Changes to a helical minibinder at the surface of a bacterial response regulator

The binder covers a patch of aromatic and aliphatic side chains, bordered by charged ones, on a response regulator transcription factor from a Pseudomonadota bacterium.

The target sequence, possibly one domain of the protein, is: MNDAIASAMKKLILVVEDNVSESWALARLLRQAGFHSFECRTLKEGRAALRTKPDVIVLDTQLSDGNGFEFCRELKFNQVTAEIPVILVWDARDSEADPSQFISSGAHSFFSKPLGRPELLEAIDDILRS

The starting binder, 83 residues long, is: SKRRKEIKKEIKVLKEEAKGLKKTLKKLRKKIKRLMKKLKKSKSKKKRAKLEDALIKVIVEFMKTGMELGNAEDGIEELEEEL

Folding the sequences together gives this model.
Amino acid sequence: MNDAIASAMKKLILVVEDNVSESWALARLLRQAGFHSFECRTLKEGRAALRTKPDVIVLDTQLSDGNGFEFCRELKFNQVTAEIPVILVWDARDSEADPSQFISSGAHSFFSKPLGRPELLEAIDDILRS
Amino acid sequence: SKRRKEIKKEIKVLKEEAKGLKKTLKKLRKKIKRLMKKLKKSKSKKKRAKLEDALIKVIVEFMKTGMELGNAEDGIEELEEEL
Repeated sequence: MNDAIASAMKKLILVVEDNVSESWALARLLRQAGFHSFECRTLKEGRAALRTKPDVIVLDTQLSDGNGFEFCRELKFNQVTAEIPVILVWDARDSEADPSQFISSGAHSFFSKPLGRPELLEAIDDILRS
Repeated sequence: SKRRKEIKKEIKVLKEEAKGLKKTLKKLRKKIKRLMKKLKKSKSKKKRAKLEDALIKVIVEFMKTGMELGNAEDGIEELEEEL
């Protein structure tokens, strides 16, 4: 009973990140914490994965097929997806990151890489209040 | 052995720095969230512009602090490899 109910009620975290090591590190932490994790490597894959109705999206600001800030804005403009909290992640060494894009994105919060850090897991947990 | 003690002492200093930077990042995230909330509620163009200016400054500090944390964490990893 408890295990079956807990599994059916597990929250789903969509991770959109093209770096396999980063994505795996976060996915491991999420699964150990009792979350479901679905990993995408492109914005195209992330957009298709929205049909899984994720509870939180972790989204890289830079992906091979586009701009994660723009994708976040797109999510917030669509009434179906607007309520999904988005955590934007960026490379701290990227001095080109524009603060105004963080503001206009509508993201819930922001983290620098690496993704496999306890502070990011804590933030996801705080959002979901598991 | 003295070399190893020096390395361990340096690691301890960097870990304390990283801990402080993580606390600062947490405070900055909360401040960004509060300012974003005020921005969404504000209808005045003048007040919105002022809030956006404040947000930009806090986000710049947040990004700088994130870079400093990354630098400290890289330093810890490098020193731990020497052990």

At the outset, binder helix 2 lies across target W90, A97, P99, F102, I103 and F110, with salt bridges to R93 and R117. Helix 1 meets target I103, F110 and F111 and pairs with E119 and E122. All structures and outcomes here are computed, and none is measured. Each mutant is made from the incumbent, the best design so far, and compared with it. Changes always name binder residues.

Mutant 1. G70Y replaces a helix 2 glycine that has no steady contact with the target. Predicted affinity rises, and this mutant becomes the incumbent. Y70 packs on target R93 and binder M36 gains contact with target F110, although binder D74 loses its salt bridge to R93. The ring probably fills empty space against the arginine, and tyrosine also suits a helix better than glycine does.

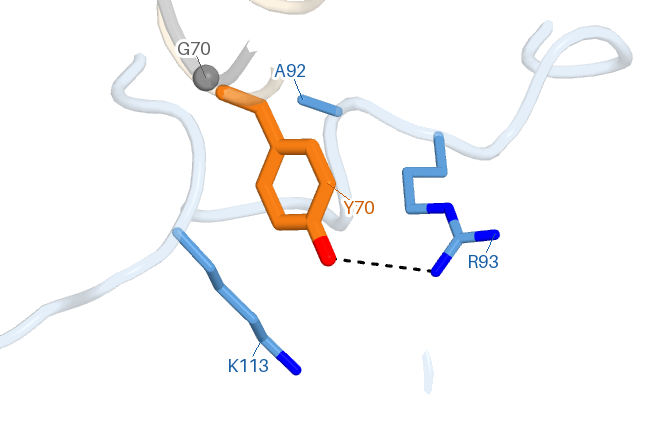
G70Y near target A92, R93 and K113, with the old side chain in gray, the new one in orange and target residues in blue. In every panel, a dashed line is a polar contact in that particular model; the text goes by what most predictions agree on, which may be fewer bonds.

Mutant 2. L55V and E73Y alter a leucine that packs on target I103 and a glutamate that pairs with target R117. Predicted affinity falls sharply, and both are discarded. V55 still touches I103, while Y73 packs on target P114 and R117 and hydrogen-bonds to E119. These contacts may be a poor trade for the salt bridge, but the two changes cannot be separated here.

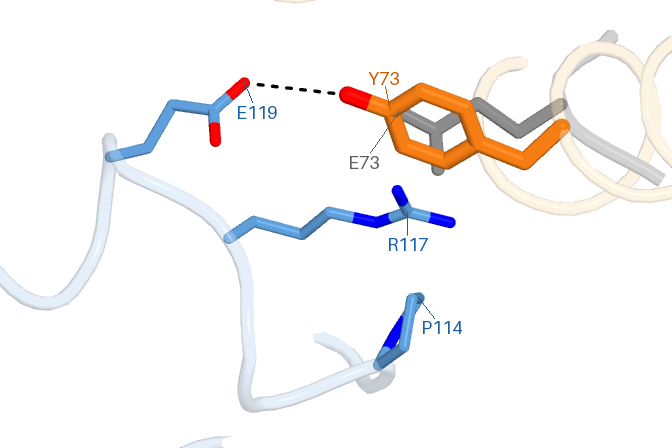
E73Y with target P114, R117 and E119.

Mutant 3. I32L changes a helix 1 contact with target F110, and Y70H changes the ring resting on target R93. The result is a large fall in predicted affinity. L32 keeps its contact, and H70 both packs on R93 and hydrogen-bonds to it. However, binder K22 loses target E119, and binder R29 loses its hydrogen bond to the F110 backbone. Either change might have unsettled helix 1.

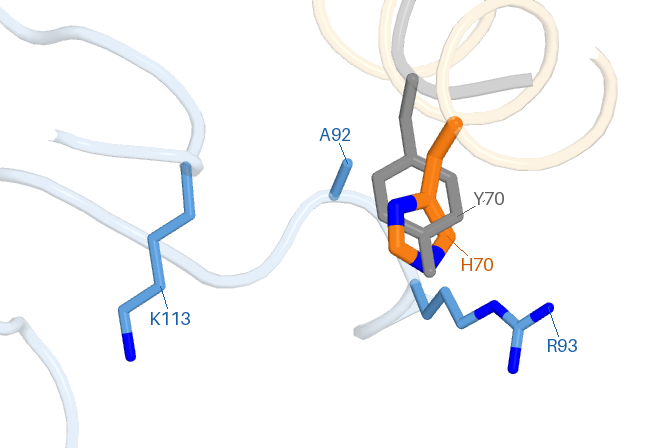
Y70H beside target A92, R93 and K113.

Mutant 4. F62W enlarges a helix 2 ring that packs on target W90 and F110. Predicted affinity falls, so F62 stays. The tryptophan also reaches target F102 and F111, but binder K22 loses target E119, and the hydrogen bond from binder K33 to target H108 disappears. The larger ring may displace helix 1 as it fits in.

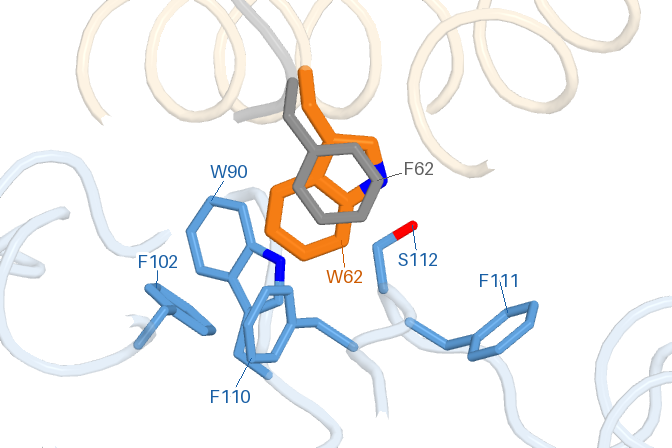
F62W among target W90, F102, F110, F111 and S112.

Mutant 5. K22R replaces a helix 1 lysine that forms a salt bridge with target E119 and lies near the like-charged R117. The incumbent holds, as predicted affinity falls. R22 keeps the bridge, but farther along the helix, binder K33 and M36 lose target H108 and F110 respectively. The bulkier charged group may shift the helix, though its own contacts do not explain the loss.

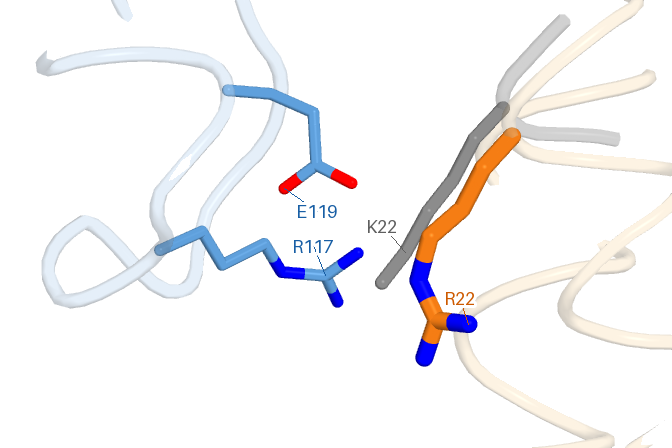
K22R near target R117 and E119.

Mutant 6. R29K and I56F change an arginine that packs on target F111 and hydrogen-bonds to the F110 backbone, and an isoleucine that only grazes target P99 and I103. Predicted affinity falls steeply, and neither is kept. The binder can no longer be placed with confidence, so new contacts cannot be read. Losing arginine's flat, hydrogen-bonding tip or crowding position 56 could be responsible.

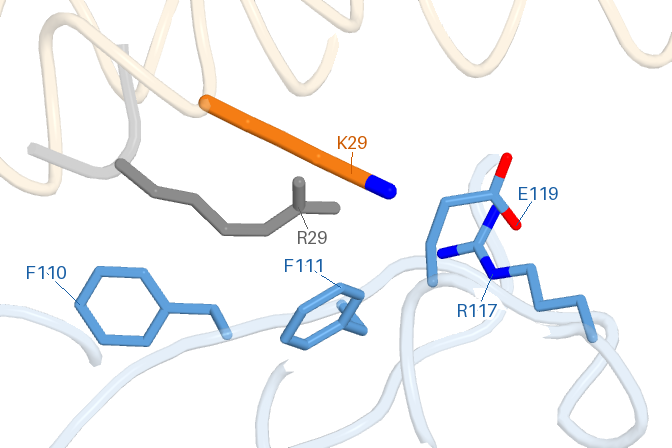
R29K with target F110, F111, R117 and E119.

Mutant 7. E73K reverses the charge of the residue paired with target R117. This brings a large fall in predicted affinity. K73 puts a positive charge beside the arginine, and binder K33 loses its bond to target H108. Replacing attraction with repulsion is the likely cause.

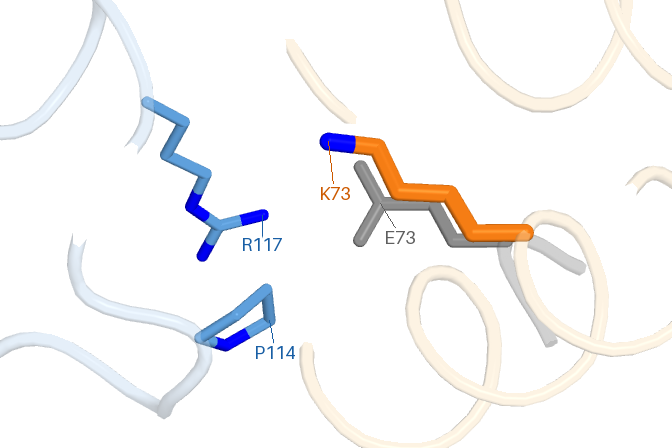
E73K facing target P114 and R117.

Mutant 8. E52D shortens a helix 2 glutamate that just brushes target I103. Predicted affinity is essentially unchanged, and E52 is retained. The aspartate makes the same marginal contact, which suggests that side-chain length matters little at this edge.

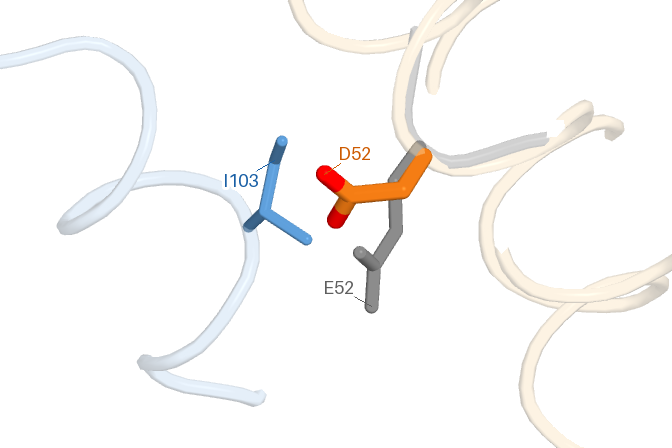
E52D next to target I103.

Mutant 9. L55W puts a large aromatic ring in place of the leucine packed on target I103. Predicted affinity falls far below the incumbent's. No reliable binding arrangement emerges, so there are no contacts to interpret. There is plausibly too little room for tryptophan against I103.

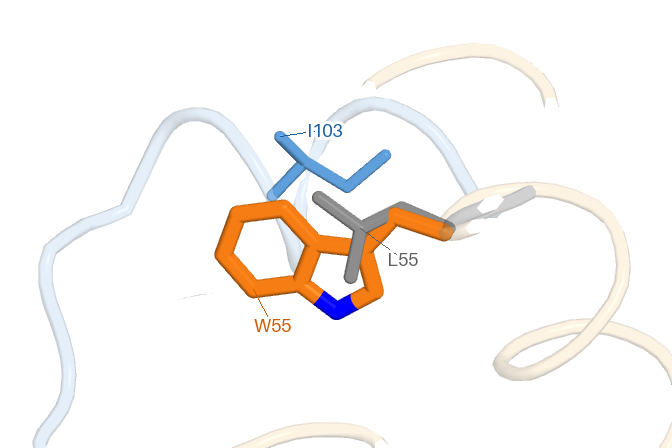
L55W alongside target I103.

Mutant 10. K26R changes a lysine that now only skims target E122, and M63L changes a methionine packed on target W90, A97 and F102. Together they make predicted affinity fall, and both are dropped. R26 finds no steady partner, while L63 keeps the methionine's contacts. Branched leucine may fit less snugly than flexible methionine, but the contacts do not settle which change matters.

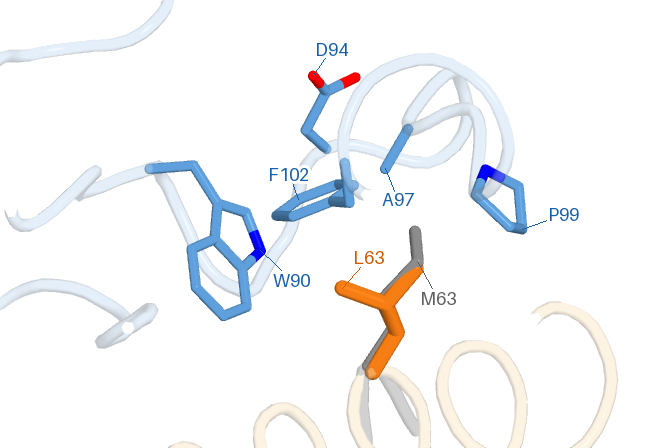
M63L amid target W90, D94, A97, P99 and F102.

Mutant 11. K22L removes the charge from the lysine that pairs with target E119 and sits near R117. Predicted affinity holds about level, and the incumbent stays. L22 still packs on E119, with neither the salt bridge nor the nearby repulsion. The two may roughly cancel, or this bridge may be worth little, which would also fit its failure to protect K22R from a loss.

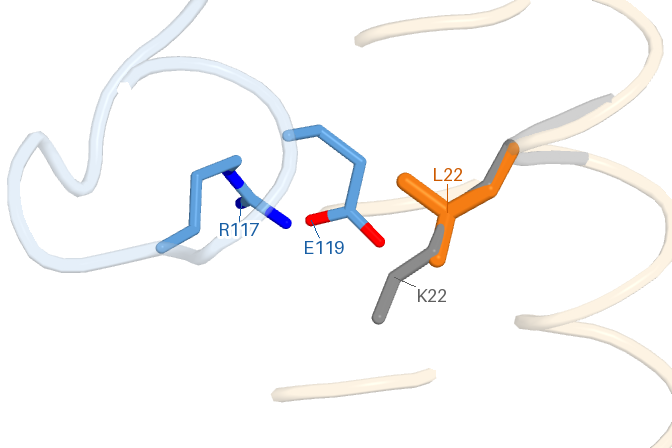
K22L near target R117 and E119.

Mutant 12. M36F replaces the helix 1 methionine that lies against target I103 and F110. Predicted affinity falls, leaving M36 in place. Phenylalanine touches the same residues, but the hydrogen bonds from binder R29 to the target F110 backbone and from binder K33 to target H108 are lost. A rigid ring may hold the helix slightly away from the surface.

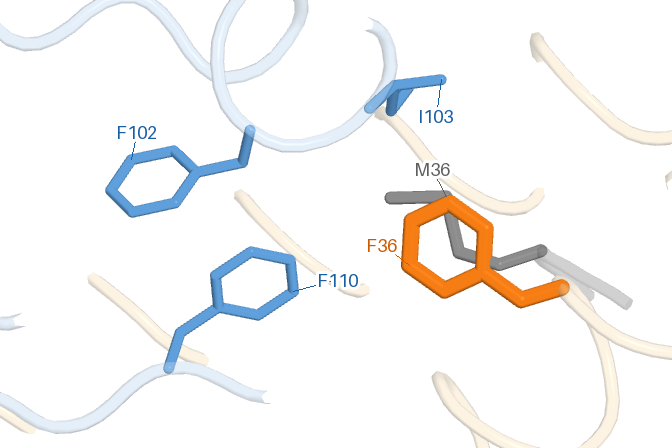
M36F with target F102, I103 and F110.

Mutant 13. K26R and R29Y alter the lysine near target E122 and the arginine that engages target F111 and the F110 backbone. A steep fall in predicted affinity rules out the pair. R26 forms a salt bridge with target E119, which binder K22 loses. Y29 packs on target S109 and F111 without the backbone hydrogen bond. As in mutant 6, losing R29 is a plausible cause, but it is not isolated.

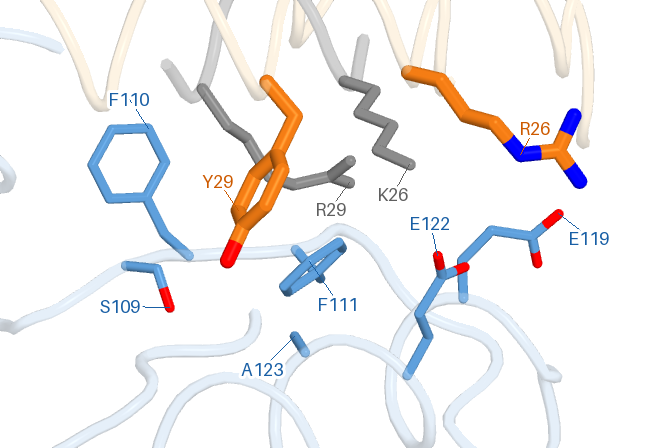
R29Y and K26R with target S109, F110, F111, E119, E122 and A123.

Mutant 14. E73Q swaps the glutamate paired with target R117 for a neutral residue of nearly the same shape. Predicted affinity falls sharply, and E73 remains. Q73 makes only faint contact with R117. Since size is preserved and no positive charge is added, the negative charge itself appears to matter, consistent with the lysine and tyrosine results.

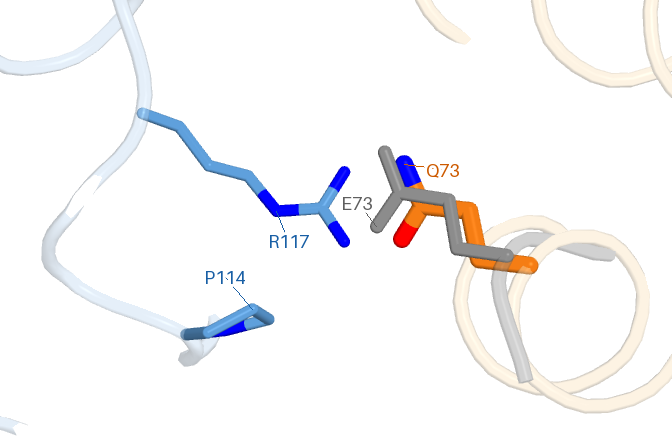
E73Q facing target P114 and R117.

Mutant 15. K33R changes the lysine hydrogen-bonded to target H108, and L69H changes a helix 2 leucine that scarcely reaches target R117. Predicted affinity rises, and both changes pass into the new incumbent. R33 keeps the hydrogen bond and also packs on H108, while H69 packs on target P114. Binder I56 and F62 gain contact with target P99 and F102 respectively. Binder R29 trades its backbone hydrogen bond for packing on target F110, and binder K22 stops packing on target E119. Added packing from both helices probably explains the gain, though neither change can be credited alone.

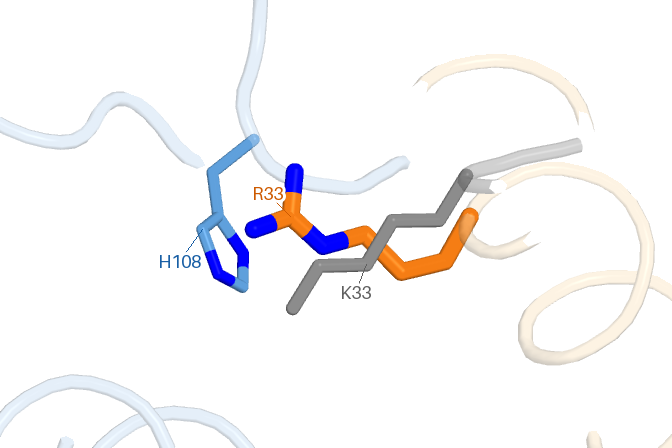
K33R beside target H108.

Mutant 16. M67S and Y70H replace a methionine packed on target A92 and the tyrosine, which now packs on target R93 and P114 and hydrogen-bonds to R93. Predicted affinity falls a long way, and the incumbent stands. S67 hardly reaches A92. H70 packs on A92 and R93 but lacks the hydrogen bond and the P114 contact. The smaller residues probably leave these loops underpacked. Both mutants containing Y70H fare badly, but each carries a second change.

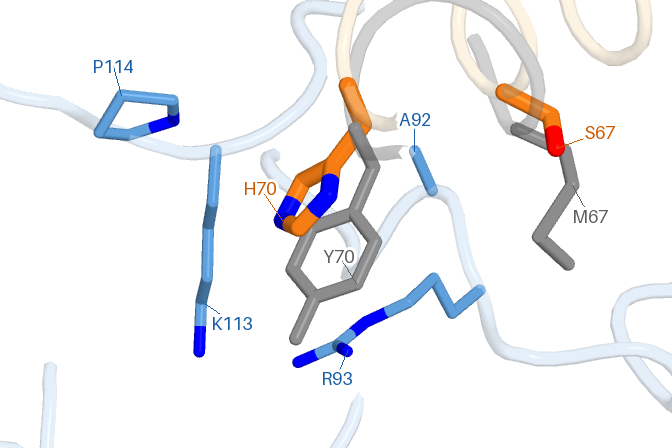
Y70H and M67S with target A92, R93, K113 and P114.

The best design overall is mutant 15, which carries K33R, L69H and G70Y. Its predicted affinity is far above that of the starting binder, and its interface is modelled with confidence.

Its sequence is: SKRRKEIKKEIKVLKEEAKGLKKTLKKLRKKIRRLMKKLKKSKSKKKRAKLEDALIKVIVEFMKTGMEHYNAEDGIEELEEEL

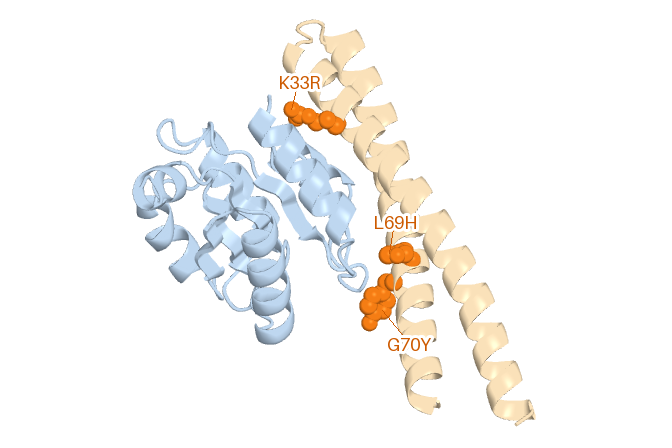
The whole final complex, with the target in pale blue, the binder in pale orange and side chains that differ from the start as orange spheres.

The predictions favor a hydrophobic center built from moderately sized side chains. Binder I32, M36, L55, I56, I59, F62 and M63 together cover target W90, A97, P99, F102, I103, F110 and F111. Bulkier rings at 36, 55 and 62 each lower predicted affinity, even where they touch more of the target.

Around that center, the predictions favor long or flat side chains: binder R29 on target F110 and F111, R33 on H108, M67 on A92, H69 on P114, and Y70 on R93 and P114. Of these, only tyrosine at 70 is tested alone. They also strongly favor a negative charge at 73, although the final model shows E73 against target P114 without a clear salt bridge to R117. Binder K26 pairs with target E122 in that model, while position 22 tolerates leucine and position 52 tolerates aspartate. The changes they most clearly disfavor are extra bulk in the center, arginine at 22, and a neutral or positive residue at 73.